# Redesigning a helical minibinder against a transglutaminase-like protein

The starting design was a 70-residue minibinder that laid two helices against a transglutaminase-like domain-containing protein. All structures here were computed rather than measured, so every effect on binding is a prediction.

Target sequence: MQIYINSLFQRFTYTRDVKHPIDNWKYPKKGFDRVFGDCEDFSLQLLYDLAGQSNWRFWWYLISFQAVIWHVTSYNGNGHAVLWFRGKWADNMERTWYTTDKMRHTRRFPYLFPLVALKLIMARIVHGKS

Starting binder: QLAAIIVYIIQYLVFMLLQKIVDEIHRRRRAAGEDDEEENEELEEEAYEIMQAVNTILYSLLFRYLRRSQ

A model of the two together, with the target as the first chain:
């Protein structure tokens, strides 16, 4: 598990999205190319890598509650997204997996798989395919 | 169908209940000064195992119901 988070941190470039009413959730990419995005994009790509970069396994993890992306308020007071995977947490602010007792963010609500799908579809419609 | 939606709702409720239980246990341990990292990791893994056992039962029941409905 630590190998996946280390790999993604090396190739992830944090990019603040333009401040629009609709967040730009990007579908995870295959391969080891550099990834640009925000905290939700980090969480999505990390899960995709954990799923062996398989679309089927990625969605199965979300549907079966093996993985849940949470909307949180960060300890800095900003909106943030974190990944829960098989009892451990990770995000783009911590370089390691951590347990719930070490969570510094305030958890708000989980992004269930229909909402994740809706966010990806809506972002594609609003921001285009490219 | 409706049965799959009900299963998903039950999964969600079990997940949220387990999260709240884990949070409460961590809160009590911290308040008591008995916060042990190894025990906290074991708690998280046990909660996950319970969630997966529930999922296995629910999926088994769902598939039996869908076969009967065919």
């Amino acid at each position: 598990m630590q190998i996946y988070i280390n790999s993604l941190f090396q190739r992830f470039t944090y990019t603040r999205d333009v401040k629009h009413p609709i967040d730009n959730w990007k579908y995870p990419k295959k391969g080891f190319d550099r990834v640009f995005g925000d905290c939700e994009d980090f969480s999505l790509q990390l899960l995709y890598d954990l799923a062996g970069q398989s679309n089927w396994r990625f969605w199965w993890y979300l549907i079966s509650f093996q993985a849940v992306i949470w909307h949180v308020t960060s300890y800095n007071g900003n909106g943030h997204a974190v990944l829960w995977f098989r009892g451990k947490w990770a995000d783009n602010m911590e370089r390691t997996w951590y347990t719930t007792d070490k969570m510094r963010h305030t958890r708000r609500f989980p992004y269930l798989f229909p909402l994740v799908a809706l966010k990806l579809i809506m972002a594609r419609i609003v921001h285009g395919k490219s | 169908q409706l049965a799959a939606i009900i299963v998903y709702i039950i999964q969600y409720l079990v997940f949220m209940l387990l999260q709240k239980i884990v949070d409460e246990i961590h809160r009590r341990r911290r308040a008591a000064g008995e916060d042990d990292e190894e025990e906290n990791e074991e708690l998280e893994e046990e909660a996950y195992e319970i969630m997966q056992a529930v999922n296995t039962i629910l999926y088994s029941l769902l598939f039996r119901y869908l076969r009967r409905s065919q």

On the binder's first helix, Tyr8, Tyr12, Phe15 and Met16 covered a hydrophobic target patch that included Phe65, Trp70, Trp84 and Leu112. The second helix ran back alongside it, placing Glu44 against target Thr100, Tyr48 against target Arg86 and Tyr59 against target Trp60.

## 1. Y8F, Y12R and M16Q

Binder Tyr8 lay among target Phe65, Leu112, Phe113 and Pro114, hydrogen-bonding to the Phe113 backbone. Tyr12 touched target Leu112, and Met16 met target Trp70 and Pro110. Against the starting design, this variant was predicted to be far worse. No reliable pose emerged, plausibly because charged and polar groups suited the hydrophobic patch poorly.

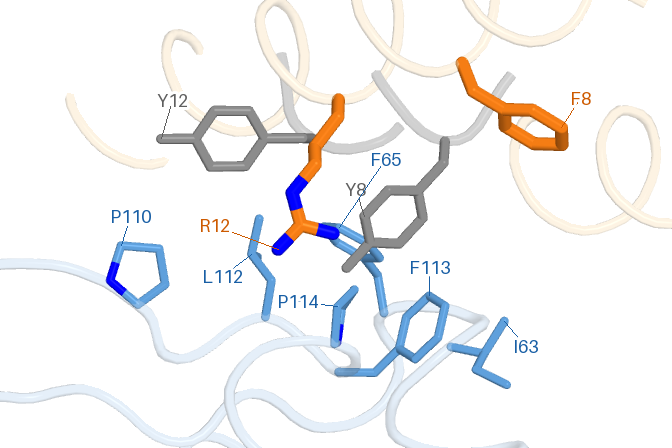
Y8F and Y12R overlaid on the earlier pose near target Phe65, Leu112 and Phe113, with old side chains gray, new ones orange and target residues blue. In every panel, a dashed line is a polar contact in that particular model; the text follows the consensus of the predictions, so the two can differ.

## 2. D23L, Y48E and Q52L

Binder Asp23 formed a salt bridge with target Arg107, Tyr48 rested on target Gln66, Trp84 and Arg86, and Gln52 grazed the target's Ser64 region. The variant showed greatly reduced predicted binding and could not be placed confidently. Removing both a charge pair and a broad aromatic contact may explain this.

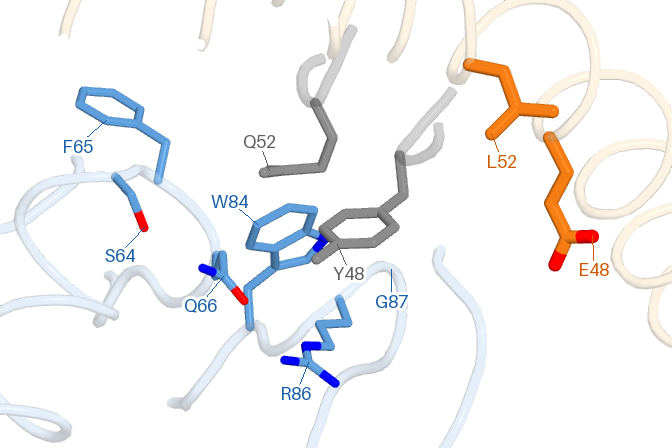
Y48E and Q52L overlaid on the earlier pose near target Gln66, Trp84 and Arg86.

## 3. F15Y and E44D

Binder Phe15 sat among target Phe65, Val68, Trp70 and Trp84, while Glu44 hydrogen-bonded to target Thr100. Predicted affinity improved over the starting design, and both mutations were kept.

Tyr15 preserved the ring's packing and added a hydrogen bond to target Trp70. The shorter Asp44 still held Thr100 and also touched target Gly87. Elsewhere, binder Glu41 gained a salt bridge to target Lys88, while Gln19 lost its bond to target Arg107. The added hydroxyl may have helped, but neither mutation was tested alone.

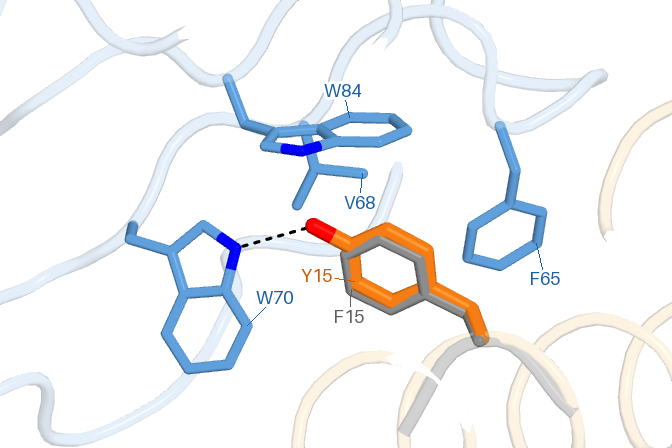
F15Y among target Phe65, Val68, Trp70 and Trp84.

## 4. Q11E and E45S

Binder Gln11 leaned on target Phe65, and Glu45 only brushed target Lys88. With these mutations applied, predicted binding stayed about level, and they were not kept. Glu11 still touched Phe65, probably because glutamate resembles glutamine in shape, while Ser45 made no lasting contact.

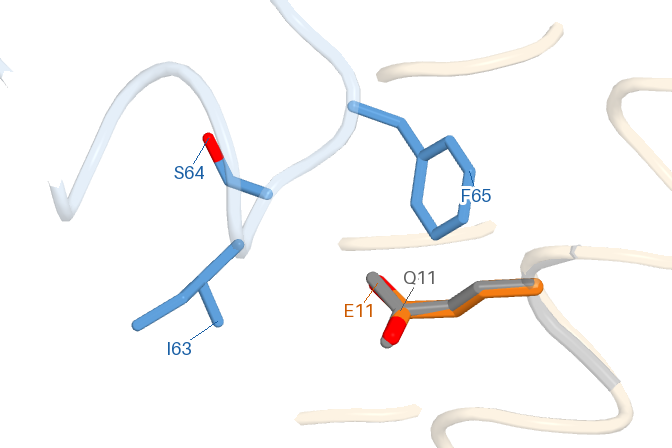
Q11E beside target Ile63, Ser64 and Phe65.

## 5. N40F, D44Y and E45K

Binder Asn40 hydrogen-bonded to target Asp101, Asp44 held the backbone and side chain of target Thr100, and Glu45 lay near target Lys88. The computed verdict was strongly detrimental, with no dependable pose. The large rings may have crowded a site suited to short side chains, and Lys45 may have repelled target Lys88.

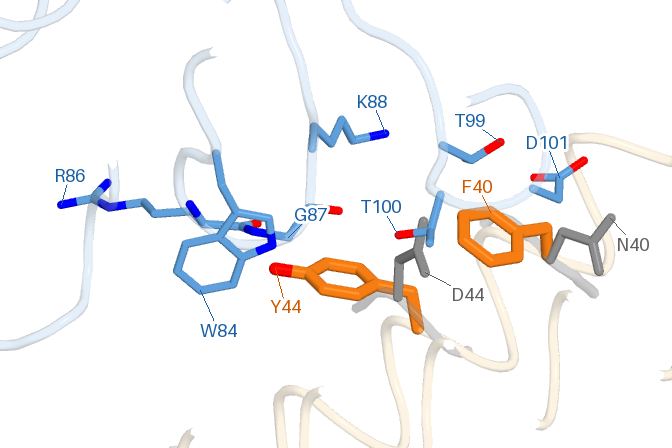
D44Y and N40F overlaid on the earlier pose near target Gly87, Thr99, Thr100 and Asp101.

## 6. L13K, N40A and T56A

Of these binder residues, only Asn40 steadily engaged the target, at Asp101. Put simply, the mutations were predicted to make the binder stick more tightly, and all three were carried forward.

Ala40 settled against target Thr99. Binder Asp35 no longer sat close to target Asp101, although binder Arg30 lost its bond to that residue's backbone. Reduced repulsion between the acids may have contributed, as may the two changes outside the interface.

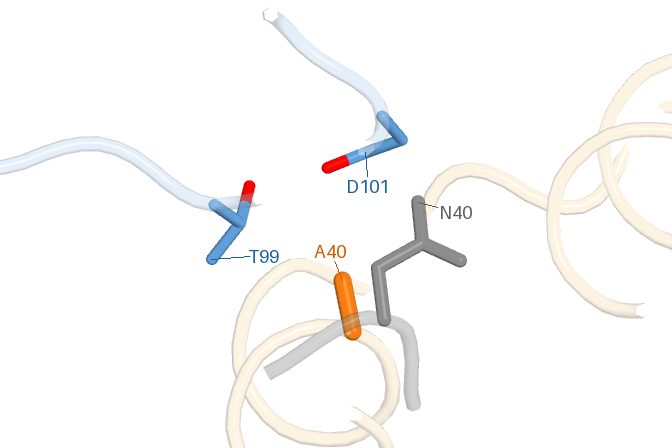
N40A beside target Thr99 and Asp101.

## 7. Y15R and D36T

Binder Tyr15 occupied the target's aromatic patch and bonded to its Trp70, whereas Asp36, in the binder's loop, had no steady partner. Compared with the best design so far, the prediction was far worse and gave no trustworthy pose. Burying arginine's charge among hydrophobic residues was the likeliest cause.

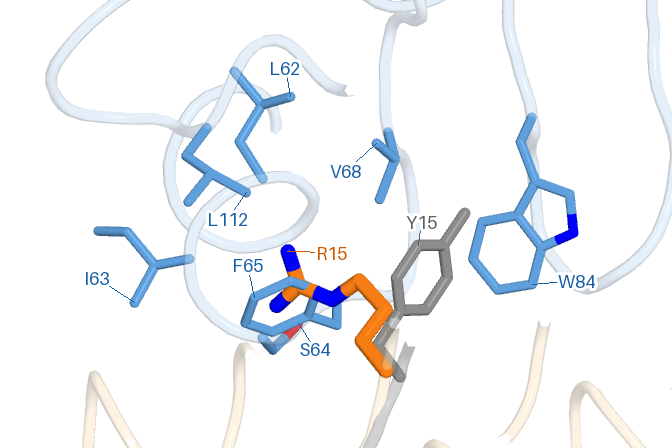
Y15R overlaid on the earlier pose near target Phe65, Val68 and Trp84.

## 8. Q19M, I25E and M51Q

Binder Gln19 only skimmed target Trp70, Trp84, Trp89 and Arg107. Ile25 made no stable contact, and Met51 touched target Phe65. The variant showed improved predicted binding and became the best design so far.

Met19 packed against target Trp84, Gln51 kept the Phe65 contact, and binder Arg30 regained its bond to target Asp101. A flexible, nonpolar methionine plausibly suited the tryptophan surface better than an amide, though its contribution was not isolated.

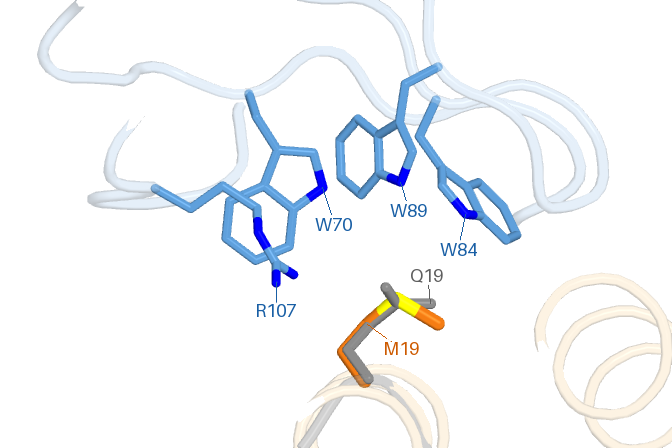
Q19M near target Trp70, Trp84, Trp89 and Arg107.

## 9. E37D and Y48W

Binder Glu37 paired with target Lys102, and Tyr48 by now hydrogen-bonded to target Gln66 and Arg86. Predicted affinity diminished relative to the best design so far. Asp37 kept the salt bridge, but Trp48 lost the hydrogen bonds and touched only target Trp84 and Arg86. The larger ring apparently could not make up for tyrosine's hydroxyl.

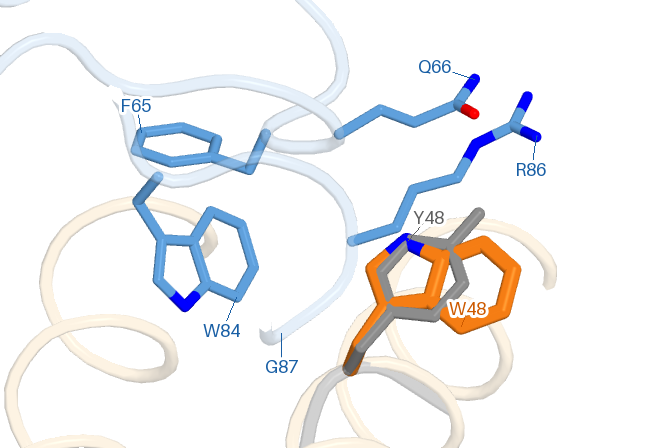
Y48W beside target Gln66, Trp84 and Arg86.

## 10. Q11G, D44Q and Q52M

Binder Gln11 touched target Phe65, Asp44 held target Thr100, and Gln52 now bonded to the backbone of target Ser64. With these mutations applied, predicted binding fell sharply.

Gly11 scarcely reached Phe65, and Met52 traded its hydrogen bond for contact with target Gln66. Gln44 kept the bond to Thr100's side chain but switched its backbone partner to target Gly87. Binder Val22, Ala40 and Tyr48 each lost some packing. Glycine may have destabilized the first helix, while the altered bonds may have shifted the second.

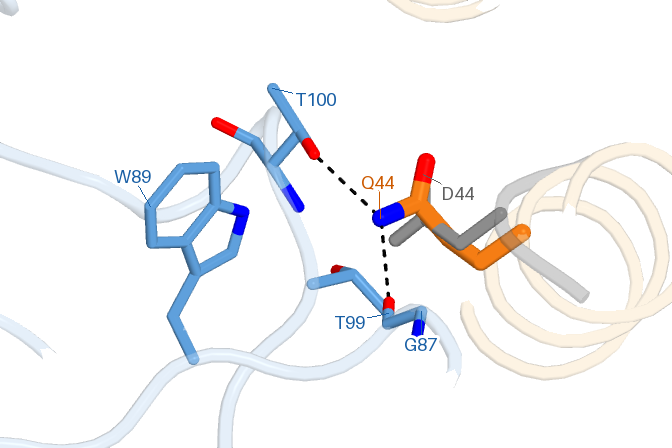
D44Q near target Gly87, Thr99 and Thr100.

## 11. Y8R, H26N and Y48F

Binder Tyr8 nestled by target Phe65 and Phe113, His26 touched target Thr100 and Asp101, and Tyr48 bonded to target Gln66 and Arg86. The combination was predicted to be severely detrimental.

Arg8 bonded to the backbone of target Ile63 but lost the ring's packing. Asn26 touched only Asp101, and Phe48 packed without hydrogen bonding. Binder Tyr12 and Gln51 also left target Phe65. Both helices had probably lost anchoring.

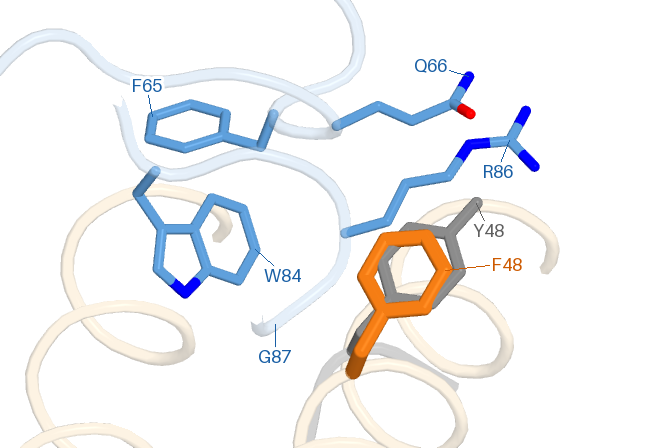
Y48F beside target Gln66, Trp84 and Arg86.

## 12. I21L and Y59T

Binder Ile21 had no regular target contact, while Tyr59 lay against target Trp60. In short, this variant was expected to stick less tightly. Thr59 did not hold Trp60, and binder Tyr8 and Tyr48 lost their bonds to target Phe113 and Arg86, respectively. The ring at position 59 may therefore have steadied the wider interface.

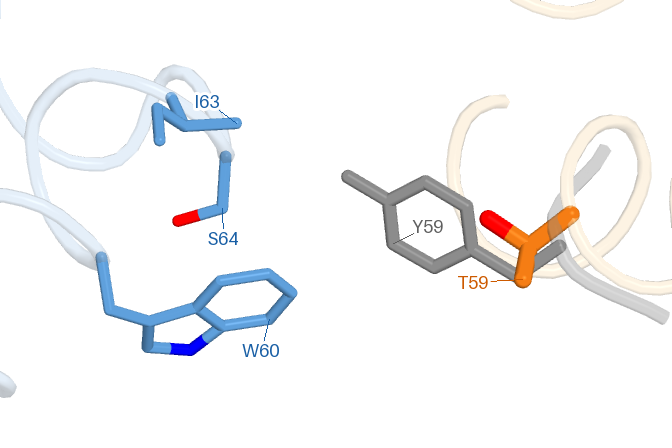
Y59T near target Trp60, Ile63 and Ser64.

## 13. I50E, V54I and S60A

None of these binder residues touched the target consistently. Against the best design so far, the variant was predicted to be far worse, and its placement was uncertain. Interface contacts did not explain this, although disturbed packing between the binder's helices was one possibility.

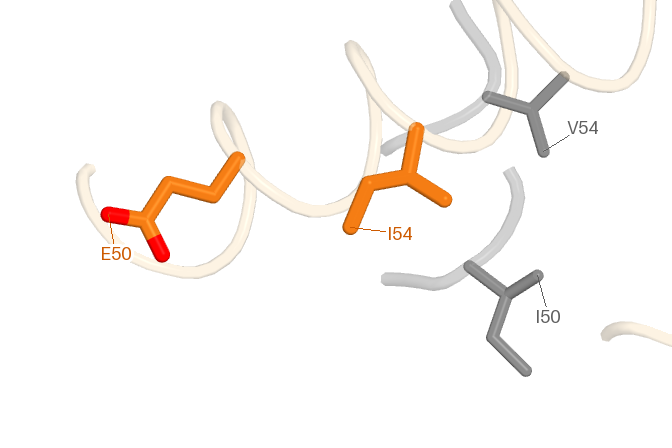
V54I and I50E, with no target residue close enough to draw.

## 14. Y8F, Q11D and Y12F

All three binder residues touched target Phe65, and Tyr8 also bonded to the backbone of target Phe113. The variant showed reduced binding in the prediction.

Most packing survived, but Phe8 lost the hydrogen bond and its contact with target Ile63, and binder Asn55 lost its bond to target Ser64. The missing hydroxyl at position 8 probably contributed. The earlier variant containing Y8F suffered more, suggesting that Y12R or M16Q had added to that loss.

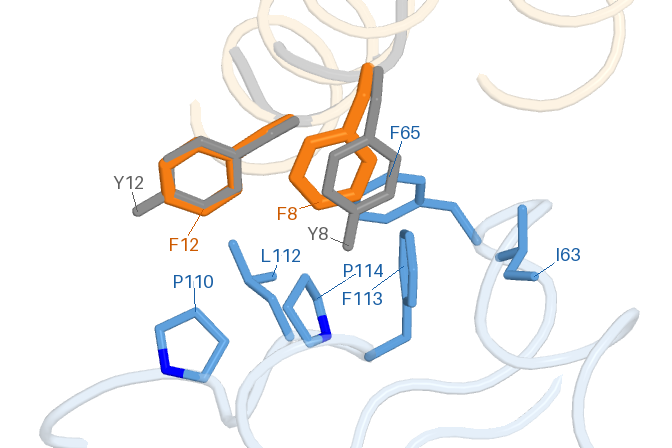
Y8F and Y12F near target Phe65, Leu112 and Phe113.

## 15. M19E, H26K and Y48E

Binder Met19 and Tyr48 both touched target Trp84, and His26 rested on target Thr100 and Asp101. Predicted affinity dropped far below that of the best design so far, leaving no convincing pose. Placing two carboxylates beside a tryptophan likely carried a heavy desolvation cost.

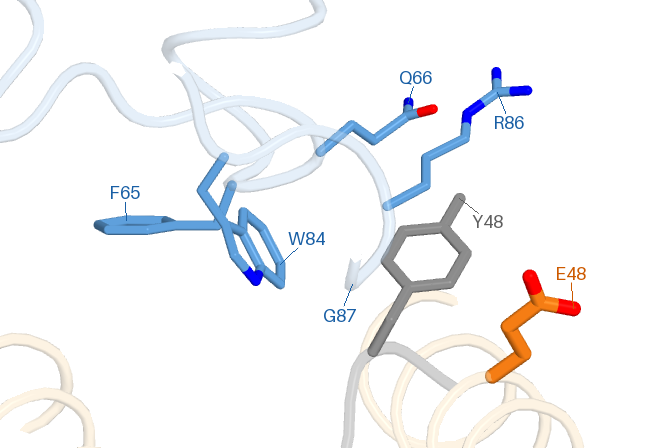
Y48E overlaid on the earlier pose near target Gln66, Trp84 and Arg86.

## 16. E39A and Y59T

Binder Glu39 lacked a steady target partner, while Tyr59 contacted target Trp60. When this pair was applied, predicted binding went down. The Trp60 contact and the bonds to target Phe113 and Arg86 disappeared again, although binder Gln52 gained a bond to the backbone of target Phe65. Similar losses with different companion mutations pointed to Y59T as the probable cause.

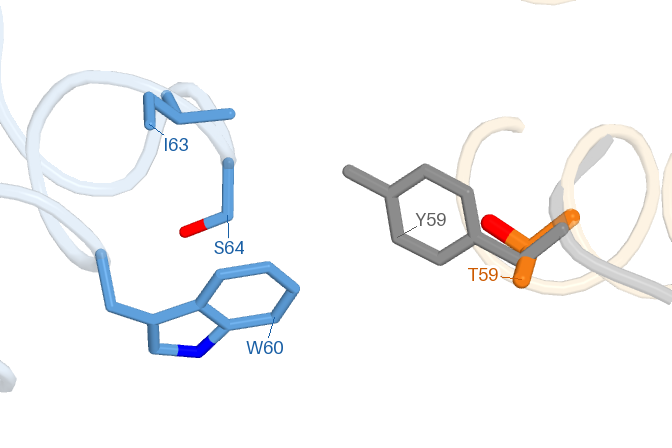
Y59T beside target Trp60, Ile63 and Ser64.

## The final design and what the target favors

The best design overall was variant 8, carrying L13K, F15Y, Q19M, I25E, N40A, E44D, M51Q and T56A. It was predicted to be far better than the start, with a confidently modeled interface.

Final binder: QLAAIIVYIIQYKVYMLLMKIVDEEHRRRRAAGEDDEEEAEELDEEAYEIQQAVNAILYSLLFRYLRRSQ

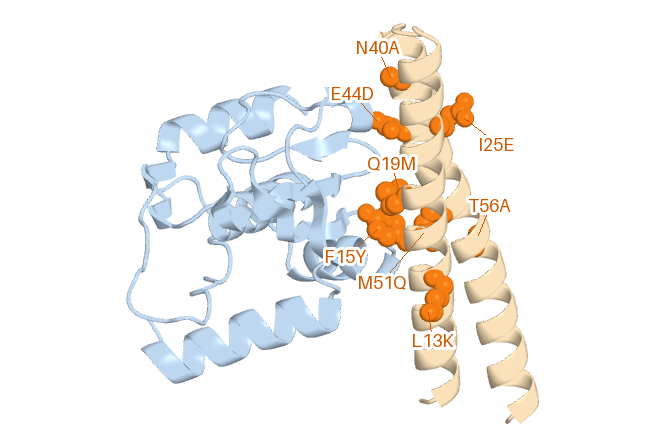
The final complex, with the target pale blue, the binder pale orange and side chains that differ from the start as orange spheres.

The predictions favored tyrosine at binder positions 8, 15 and 48, where it combined ring packing with hydrogen bonding. Tyr8 bonded to the backbone of target Phe113, Tyr15 to target Trp70, and Tyr48 to target Gln66 and Arg86. Around them, the preferred design had aromatic rings at positions 12 and 59 and nonpolar methionines at 16 and 19.

Near target Thr99 and Thr100, the predictions favored small side chains, with alanine at binder position 40 and a hydrogen-bonding aspartate at 44. Binder acids at 23 and 37 paired with target Arg107 and Lys102.

Variants fared poorly when they put charges on the hydrophobic patch, enlarged positions 40 or 44, or shortened position 59, and even changes outside the interface could be costly. Because every variant combined mutations, these preferences for individual positions remain inferences.